Engineer: The target is a bacterial putative ribonuclease, VapC: MKKIQIDTNGYAAFKRNNPIALEILRTAEYIGISVVVIGELLGGFKGGNKEKKNMEELNKFLDSPRVYILQIDEETAEFYAKIYWGLKKKGNPIPSNDMWVAASTMRHGISLFTFDEHFHLIDGLILKNTTF

The starting nanobody, numbered sequentially, is: EVQLVESGGGLVQTGGSLRLSCTASGSISSFIYMGWYRQVPGTQYELVAGITNEGRTVYEDSVKGRFTISRDNAKNTLYLQMNSLKPEDTGMYYCAGSEWLLEFDSWGQGTQVTVSS

Predicted structure:
């Protein structure tokens, strides 16, 4: 049994019925989603023409008993700072929102389900294995 | 409530083949995802293969290239073709279906597959 966070592209894959995403989310004991990911989703919905439908689907997902919204707190910021300097030392910058998602994942001691290769650059971040 | 019943299990030698069927008491067209799972007693259920209503598939690594999942909505049946069987494929095989993305709505009772050396 696994505790995971999903990122924005993980949620998008789930909504497109990607069978890897479906199987991972179906079997996860705990599904975290940070307010950073929710913000990216809401921003994307406002840019499209299906905002109401997309909001209804997101609200249904967030209402699942296994889904937990992860807040950003001072401890998360400490993880962010470590990630930022670790990546800077390597010369491997990644988007700030990805660093917050990684920090949130580490802050809660869980793994990250993502299809984004950027996250492999972050030391100490545990990535959910997408092979079965 | 749709009932699922597995069949086609049995005893087979290493290298052999079996075809499992999962027959539904009603329509499976509402299942957005169906899968085969296996268990050796005293262990957790493990994914074998899954298939969406659009036909996209996922396989456990140890069965890729050897097993093929398919579904026939007209016959309300899910299939698992199992080729090149190995002793480690031994277990109770269950089918399951989900109308909701995060939960399975139906599980079968299982069919035993035993692969002998």
């Amino acid at each position: 049994m696994k505790k995971i966070q999903i990122d924005t592209n993980g949620y998008a894959a789930f909504k497109r019925n990607n069978p890897i995403a479906l199987e991972i989310l179906r079997t996860a004991e705990y599904i975290g989603i940070s307010v950073v990911v929710i913000g990216e989703l809401l921003g994307g919905f406002k840019g499209g023409n299906k905002e109401k439908k997309n909001m209804e689907e997101l609200n249904k997902f967030l209402d699942s008993p296994r889904v937990y919204i992860l807040q950003i707190d001072e401890e998360t910021a400490e993880f962010y700072a470590k990630i930022y300097w670790g990546l800077k030392k390597k010369g491997n910058p990644i988007p700030s929102n990805d660093m917050w998602v990684a920090a949130s994942t580490m802050r809660h001691g869980i793994s990250l389900f993502t299809f984004d290769e950027h996250f492999h650059l972050i030391d100490g971040l545990i990535l959910k294995n997408t092979t079965f | 409530e749709v009932q699922l019943v597995e069949s086609g299990g049995g005893l087979v030698q290493t290298g052999g083949s079996l075809r499992l069927s999962c027959t539904a008491s009603g329509s499976i067209s509402s299942f957005i995802y169906m899968g085969w799972y296996r268990q050796v007693p005293g262990t957790q259920y493990e994914l074998v293969a899954g298939i969406t209503n659009e036909g996209r598939t996922v396989y456990e690594d140890s069965v890729k290239g050897r097993f093929t999942i398919s579904r026939d909505n007209a016959k309300n049946t899910l299939y698992l073709q199992m080729n090149s069987l190995k002793p480690e494929d031994t277990g109770m095989y269950y089918c399951a279906g989900s109308e909701w993305l995060l939960e399975f709505d139906s599980w079968g009772q299982g069919t035993q597959v035993t692969v002998s050396s």

Analyst: The structures and binding effects discussed here, however plausible, are computed rather than measured.

Engineer: The first round changes the binder's CDR2: Glu54 to Asp and Val58 to Leu. Glu54 grazes target Asn17, and Val58 rests on target Pro19 and Phe132. What happens?

Analyst: Predicted binding is improved, making this the reference, the design that subsequent substitutions build on. Asp54 has no stable contact, while Leu58 adds target Ile20 and Glu23. Leucine's longer reach may help, though the two substitutions are not separated.

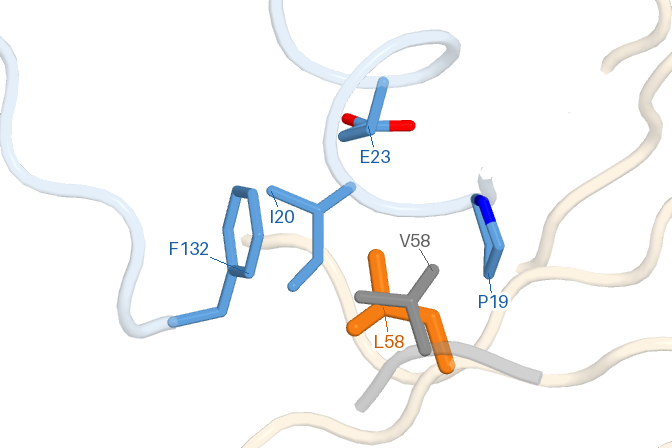
Val58 (gray) to Leu (orange), with target Pro19, Ile20, Glu23 and Phe132 in blue. The close-ups each come from a single predicted structure, whose polar contacts are dashed; the text follows the consensus of the predictions, so the two can differ.

Engineer: In CDR3, Leu102 lies against target Phe61 and Ser64. What about Leu102 to Thr?

Analyst: It is predicted to strengthen binding and is kept. Thr102 only brushes target Arg26 and Arg66, but binder Trp100 gains target Phe14, binder Leu101 trades target Leu22 for Phe61, and binder Asp54 hydrogen-bonds to target Asn17. A smaller residue may let its neighbours settle.

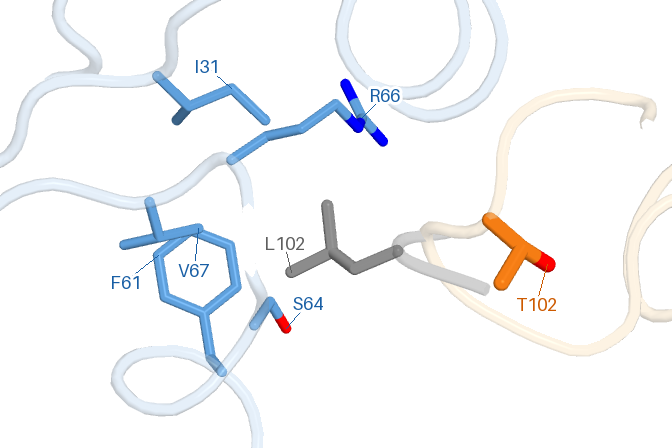
Leu102 to Thr, with target Phe61, Ser64 and Arg66.

Engineer: And Trp100 to Glu? This CDR3 tryptophan touches target Phe14 and Lys60 and hydrogen-bonds to Ser64.

Analyst: Predicted binding is greatly reduced. Glu100 forms a salt bridge with target Lys60, which apparently cannot replace the ring's packing.

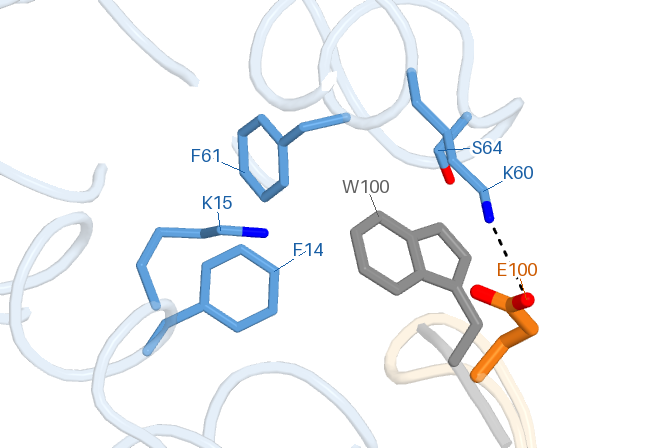
Trp100 to Glu, with target Phe14, Lys60 and Ser64.

Engineer: What about Trp100 to Tyr, starting from those same contacts?

Analyst: Predicted binding is essentially unchanged, so tryptophan stays. Tyrosine still meets target Phe14 and Lys60 and hydrogen-bonds to the Phe61 backbone, suggesting that either aromatic ring serves.

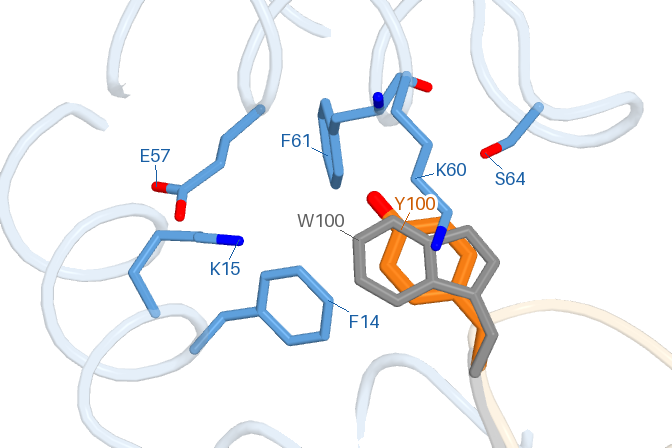
Trp100 to Tyr, with target Phe14, Lys60 and Phe61.

Engineer: Next come Thr52 to Ile and Arg56 to Ser in CDR2. Both original residues touch target Asn17 and Pro19; Thr52 also meets target Leu22, and Arg56 hydrogen-bonds to target Arg16's backbone.

Analyst: The pair is predicted to weaken binding sharply and is dropped. No reliable pose emerges. Crowding at 52 or losing arginine's hydrogen bond could be responsible.

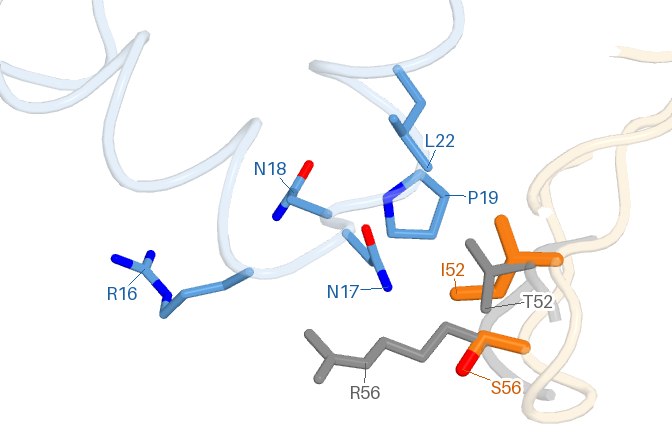
Thr52 to Ile and Arg56 to Ser, with target Arg16, Asn17 and Pro19.

Engineer: How about Ile32 to Leu in CDR1, with Leu101 to Ser and Glu103 to Trp in CDR3? Ile32 skims target Asn17 and Leu22, and Glu103 skims target Arg26 and Arg66. Leu101 contacts target Phe14 and Phe61, its backbone hydrogen-bonding to Arg66.

Analyst: Predicted binding is reduced, and the reference stands. Leu32 behaves as before and Trp103 reaches target Phe61, Ser64 and Arg66, but Ser101 merely grazes target Lys60, which binder Trp100 loses. The lost packing may outweigh the gain.

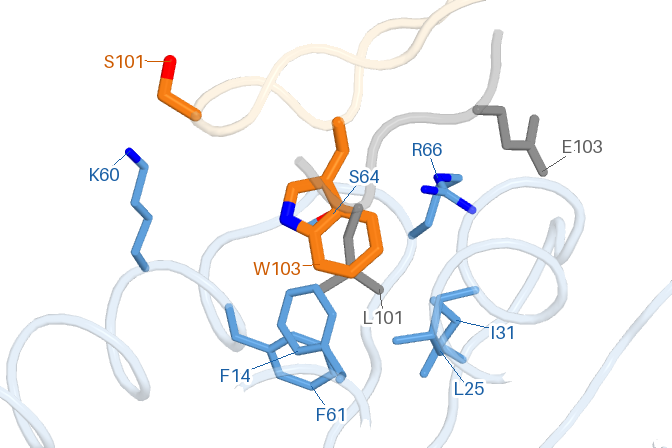
Glu103 to Trp and Leu101 to Ser near target Phe14, Phe61 and Arg66, with the old binder superimposed on the new pose.

Engineer: Binder Leu58 covers target Pro19, Ile20, Glu23 and Phe132. What does Leu58 to Asn do?

Analyst: Predicted binding falls steeply, so leucine stays. There is no dependable pose; a polar amide probably suits this largely hydrophobic patch poorly.

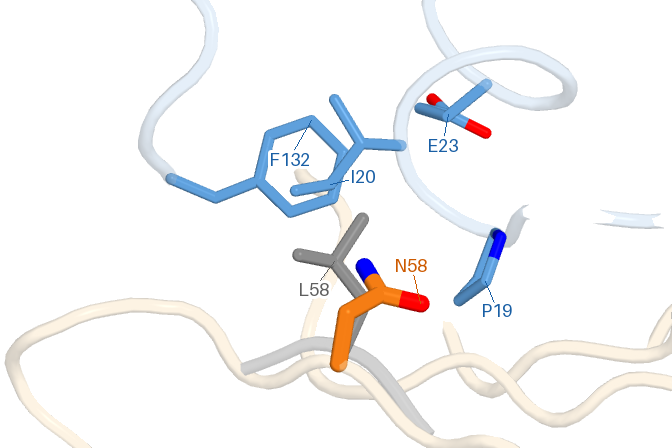
Leu58 to Asn, with target Pro19, Ile20 and Phe132.

Engineer: And Thr52 to Phe alone, where threonine meets target Asn17, Pro19 and Leu22?

Analyst: It is predicted to weaken binding greatly and is discarded. The binder cannot be placed confidently, perhaps because the ring is too bulky here.

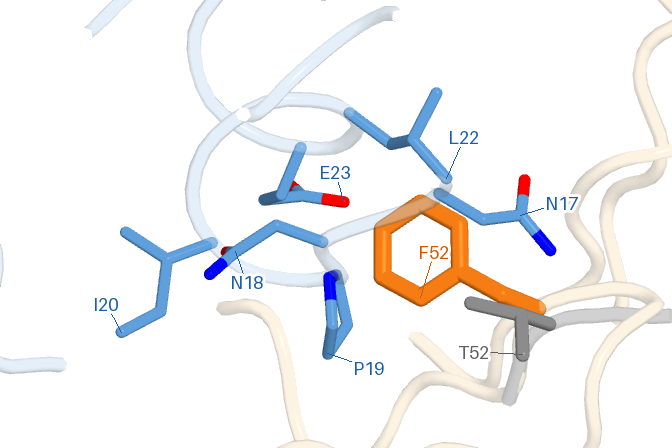
Thr52 to Phe, superimposed on the earlier pose, with target Asn17, Pro19 and Leu22.

Engineer: What of Asp54 to Glu with Leu58 to Ala? Asp54 hydrogen-bonds to target Asn17, and Leu58 covers the patch around target Pro19.

Analyst: Predicted binding is much reduced, with no trustworthy pose, and neither is kept. The starting design accommodates Glu54, so lost packing at 58 is the likelier cause.

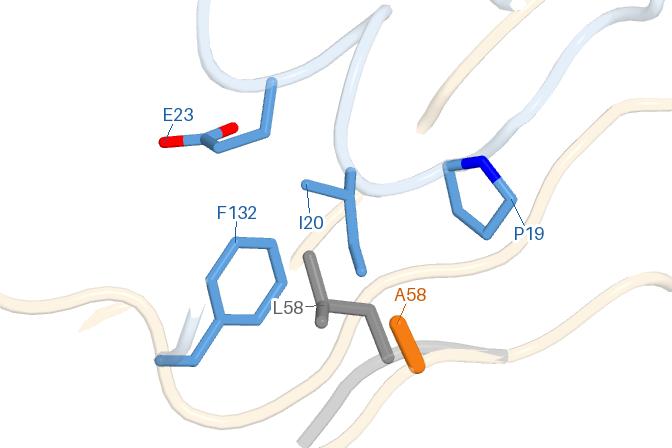
Leu58 to Ala, with target Pro19, Ile20 and Phe132.

Engineer: Now CDR3 takes Ser98 to Leu, Leu101 to Pro and Glu103 to Leu. Ser98 has no stable contact, Leu101 engages target Phe14, Phe61 and Arg66, and Glu103 brushes target Arg26 and Arg66.

Analyst: Predicted binding is improved, and this becomes the reference. Leu98 meets target Leu25 and Arg26, and Pro101 meets target Glu57 and Lys60. Leu103 covers target Leu25, Phe61 and Ser64, its backbone hydrogen-bonding to Arg66. Binder Trp100 exchanges target Lys60 for Tyr11. Broader hydrophobic coverage plausibly helps, but no single substitution can be credited.

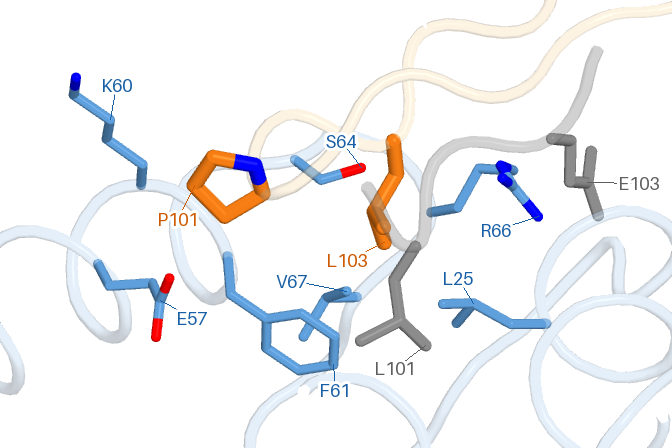
Leu101 to Pro and Glu103 to Leu near target Leu25, Lys60 and Phe61, with the old binder superimposed on the new pose.

Engineer: What about Tyr33 to Lys with Thr52 to Glu? Tyr33, in CDR1, lies against target Pro19, Leu22, Glu23 and Arg26, hydrogen-bonding to Glu23. Thr52 touches target Asn17 and Pro19.

Analyst: A large loss of binding is predicted, so both are dropped. No convincing pose remains, possibly because burying new charges is costly.

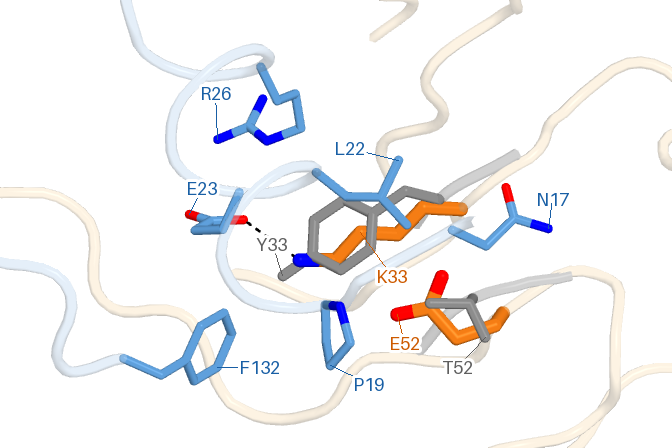
Tyr33 to Lys and Thr52 to Glu, with target Asn17, Pro19 and Glu23.

Engineer: And Leu98 to Ser with Leu103 to Pro? Both leucines touch target Leu25, and Leu103 makes that backbone bond to target Arg66.

Analyst: Together they are predicted to weaken binding, so the leucines stay. Ser98 makes no lasting contact, and Pro103 rests only on target Arg66. Lost packing and proline's missing backbone NH probably contribute.

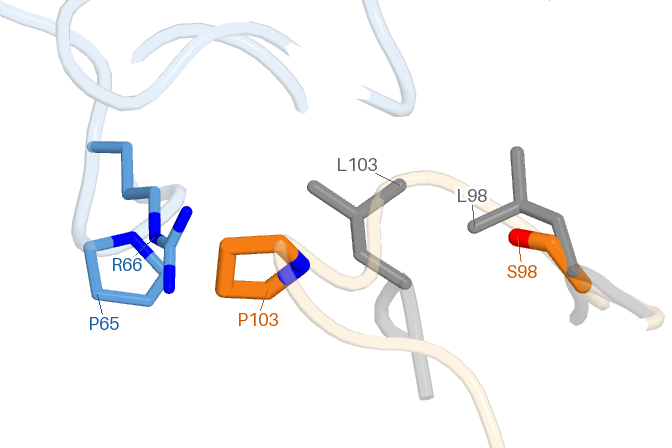
Leu103 to Pro and Leu98 to Ser near target Pro65 and Arg66, with the old binder superimposed on the new pose.

Engineer: This round combines Tyr33 to Phe, Leu98 to Arg and Pro101 to Ala. Tyr33 hydrogen-bonds to target Glu23, Leu98 touches target Leu25 and Arg26, and Pro101 touches target Glu57 and Lys60.

Analyst: Predicted binding drops sharply, and the reference holds. Without a reliable pose, explanations are tentative: phenylalanine lacks the bonding hydroxyl, and arginine may repel target Arg26.

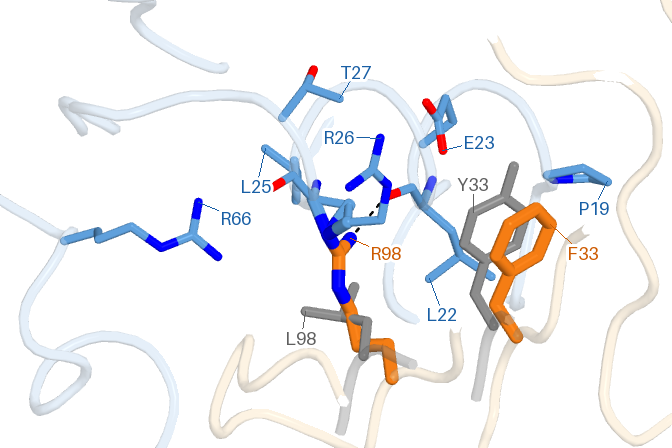
Tyr33 to Phe and Leu98 to Arg, with target Glu23, Leu25 and Arg26.

Engineer: How do Ala96 to Glu and Pro101 to Met fare in CDR3? Ala96 contacts target Arg26, while Pro101 sits on target Glu57 and Lys60.

Analyst: Predicted binding is greatly reduced, so neither stays. Glu96 gains a salt bridge to target Arg26 and Met101 adds target Phe14, while binder Leu98 and Trp100 lose target Leu25 and Tyr11, respectively. These contacts do not readily explain so large a drop.

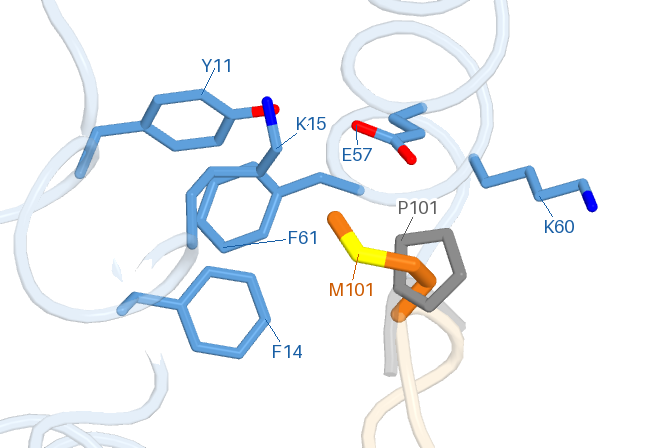
Pro101 to Met, with target Phe14, Glu57 and Lys60.

Engineer: And Asn53 to Ser in CDR2 with Glu99 to Gly in CDR3? Asn53 hydrogen-bonds to target Asn17; Glu99 has no consistent partner.

Analyst: Predicted binding is about the same, leaving the reference in place. Ser53 only grazes target Asn17, Gly99 stays free, and binder Asp105 moves its salt bridge from target Arg26 to Arg66. The Asn53 bond seems dispensable.

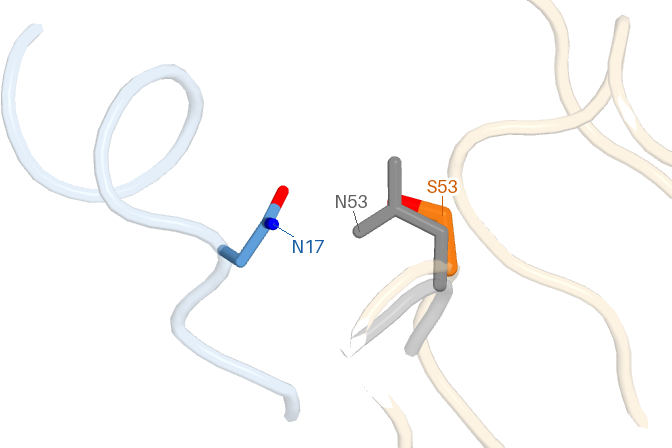
Asn53 to Ser, with target Asn17.

Engineer: What about Thr57 to Leu in CDR2, plus Ala96 to Tyr and Asp105 to Ile in CDR3? Thr57 skims target Pro19; the others touch target Arg26, Asp105 forming a salt bridge.

Analyst: Predicted binding hardly moves, and none is adopted. Leu57 remains marginal, while Tyr96 and Ile105 both contact target Arg26. A hydrogen bond from Tyr96 to target Glu23 may offset the lost bridge.

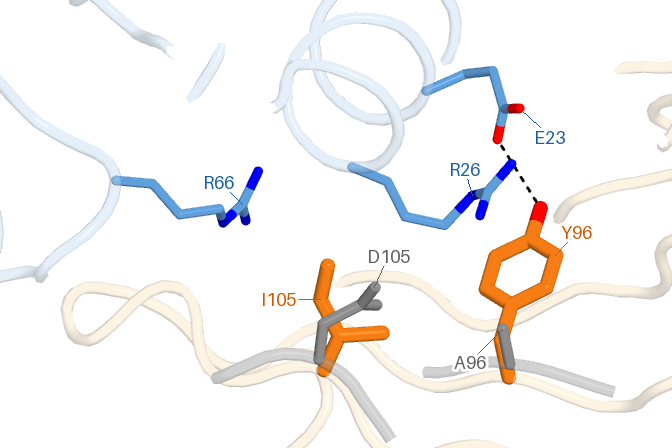
Ala96 to Tyr and Asp105 to Ile, with target Glu23 and Arg26.

Engineer: And Leu58 to Tyr, Trp100 to Val and Pro101 to His? Leu58 covers the target's Pro19 patch, and Pro101 meets target Glu57 and Lys60. Trp100 now contacts target Tyr11, Phe14, Lys15, Leu25 and Phe61 and hydrogen-bonds to Glu57.

Analyst: They are predicted to weaken binding severely and are not kept. No credible pose appears. Valine probably cannot fill tryptophan's space, though the other substitutions may contribute.

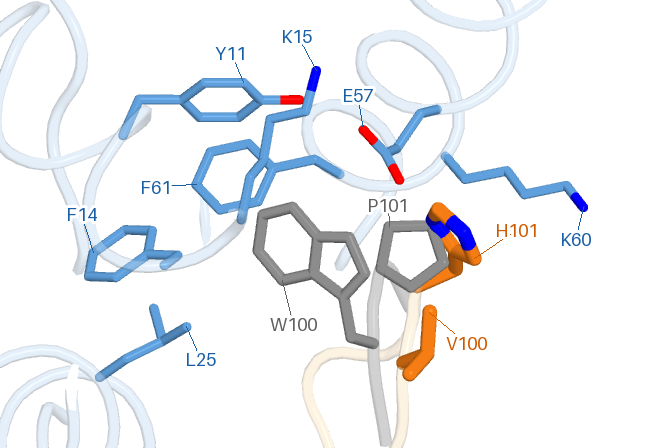
Trp100 to Val and Pro101 to His, superimposed on the earlier pose, with target Tyr11, Phe14 and Glu57.

Engineer: Which design is best overall?

Analyst: The round ten design, carrying Asp54, Leu58, Leu98, Pro101, Thr102 and Leu103. Its predicted binding is greatly improved over the start, and its interface is confidently modelled: EVQLVESGGGLVQTGGSLRLSCTASGSISSFIYMGWYRQVPGTQYELVAGITNDGRTLYEDSVKGRFTISRDNAKNTLYLQMNSLKPEDTGMYYCAGLEWPTLFDSWGQGTQVTVSS

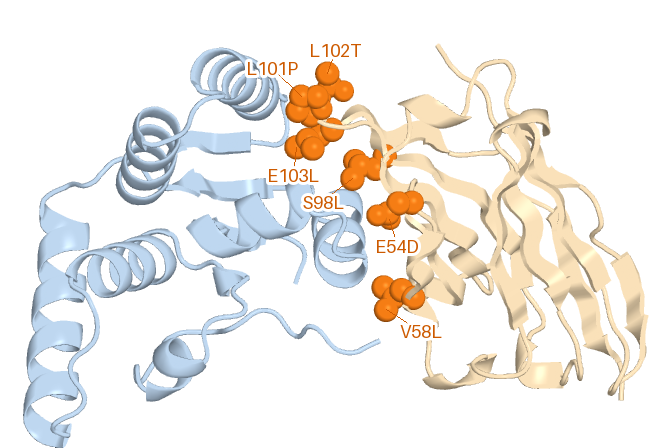
The final complex, with the target pale blue, the binder pale orange and side chains differing from the start as orange spheres.

Engineer: What does this target want from a binder?

Analyst: The predictions favor leucine at binder position 58, over target Pro19, Ile20 and Phe132, and a large aromatic at 100, against target Phe14. As a group, binder Leu98, Pro101 and Leu103 suit the surface around target Leu25, Lys60 and Phe61, and threonine is preferred to leucine at 102. They also favor keeping the binder's small Thr52, and Tyr33 and framework Tyr37 hydrogen-bonded to target Glu23, although neither tyrosine is varied alone.

They argue against a polar residue at 58, bulk at 52 and glutamate at 100. An added salt bridge is no assurance of better predicted binding when hydrophobic packing is lost.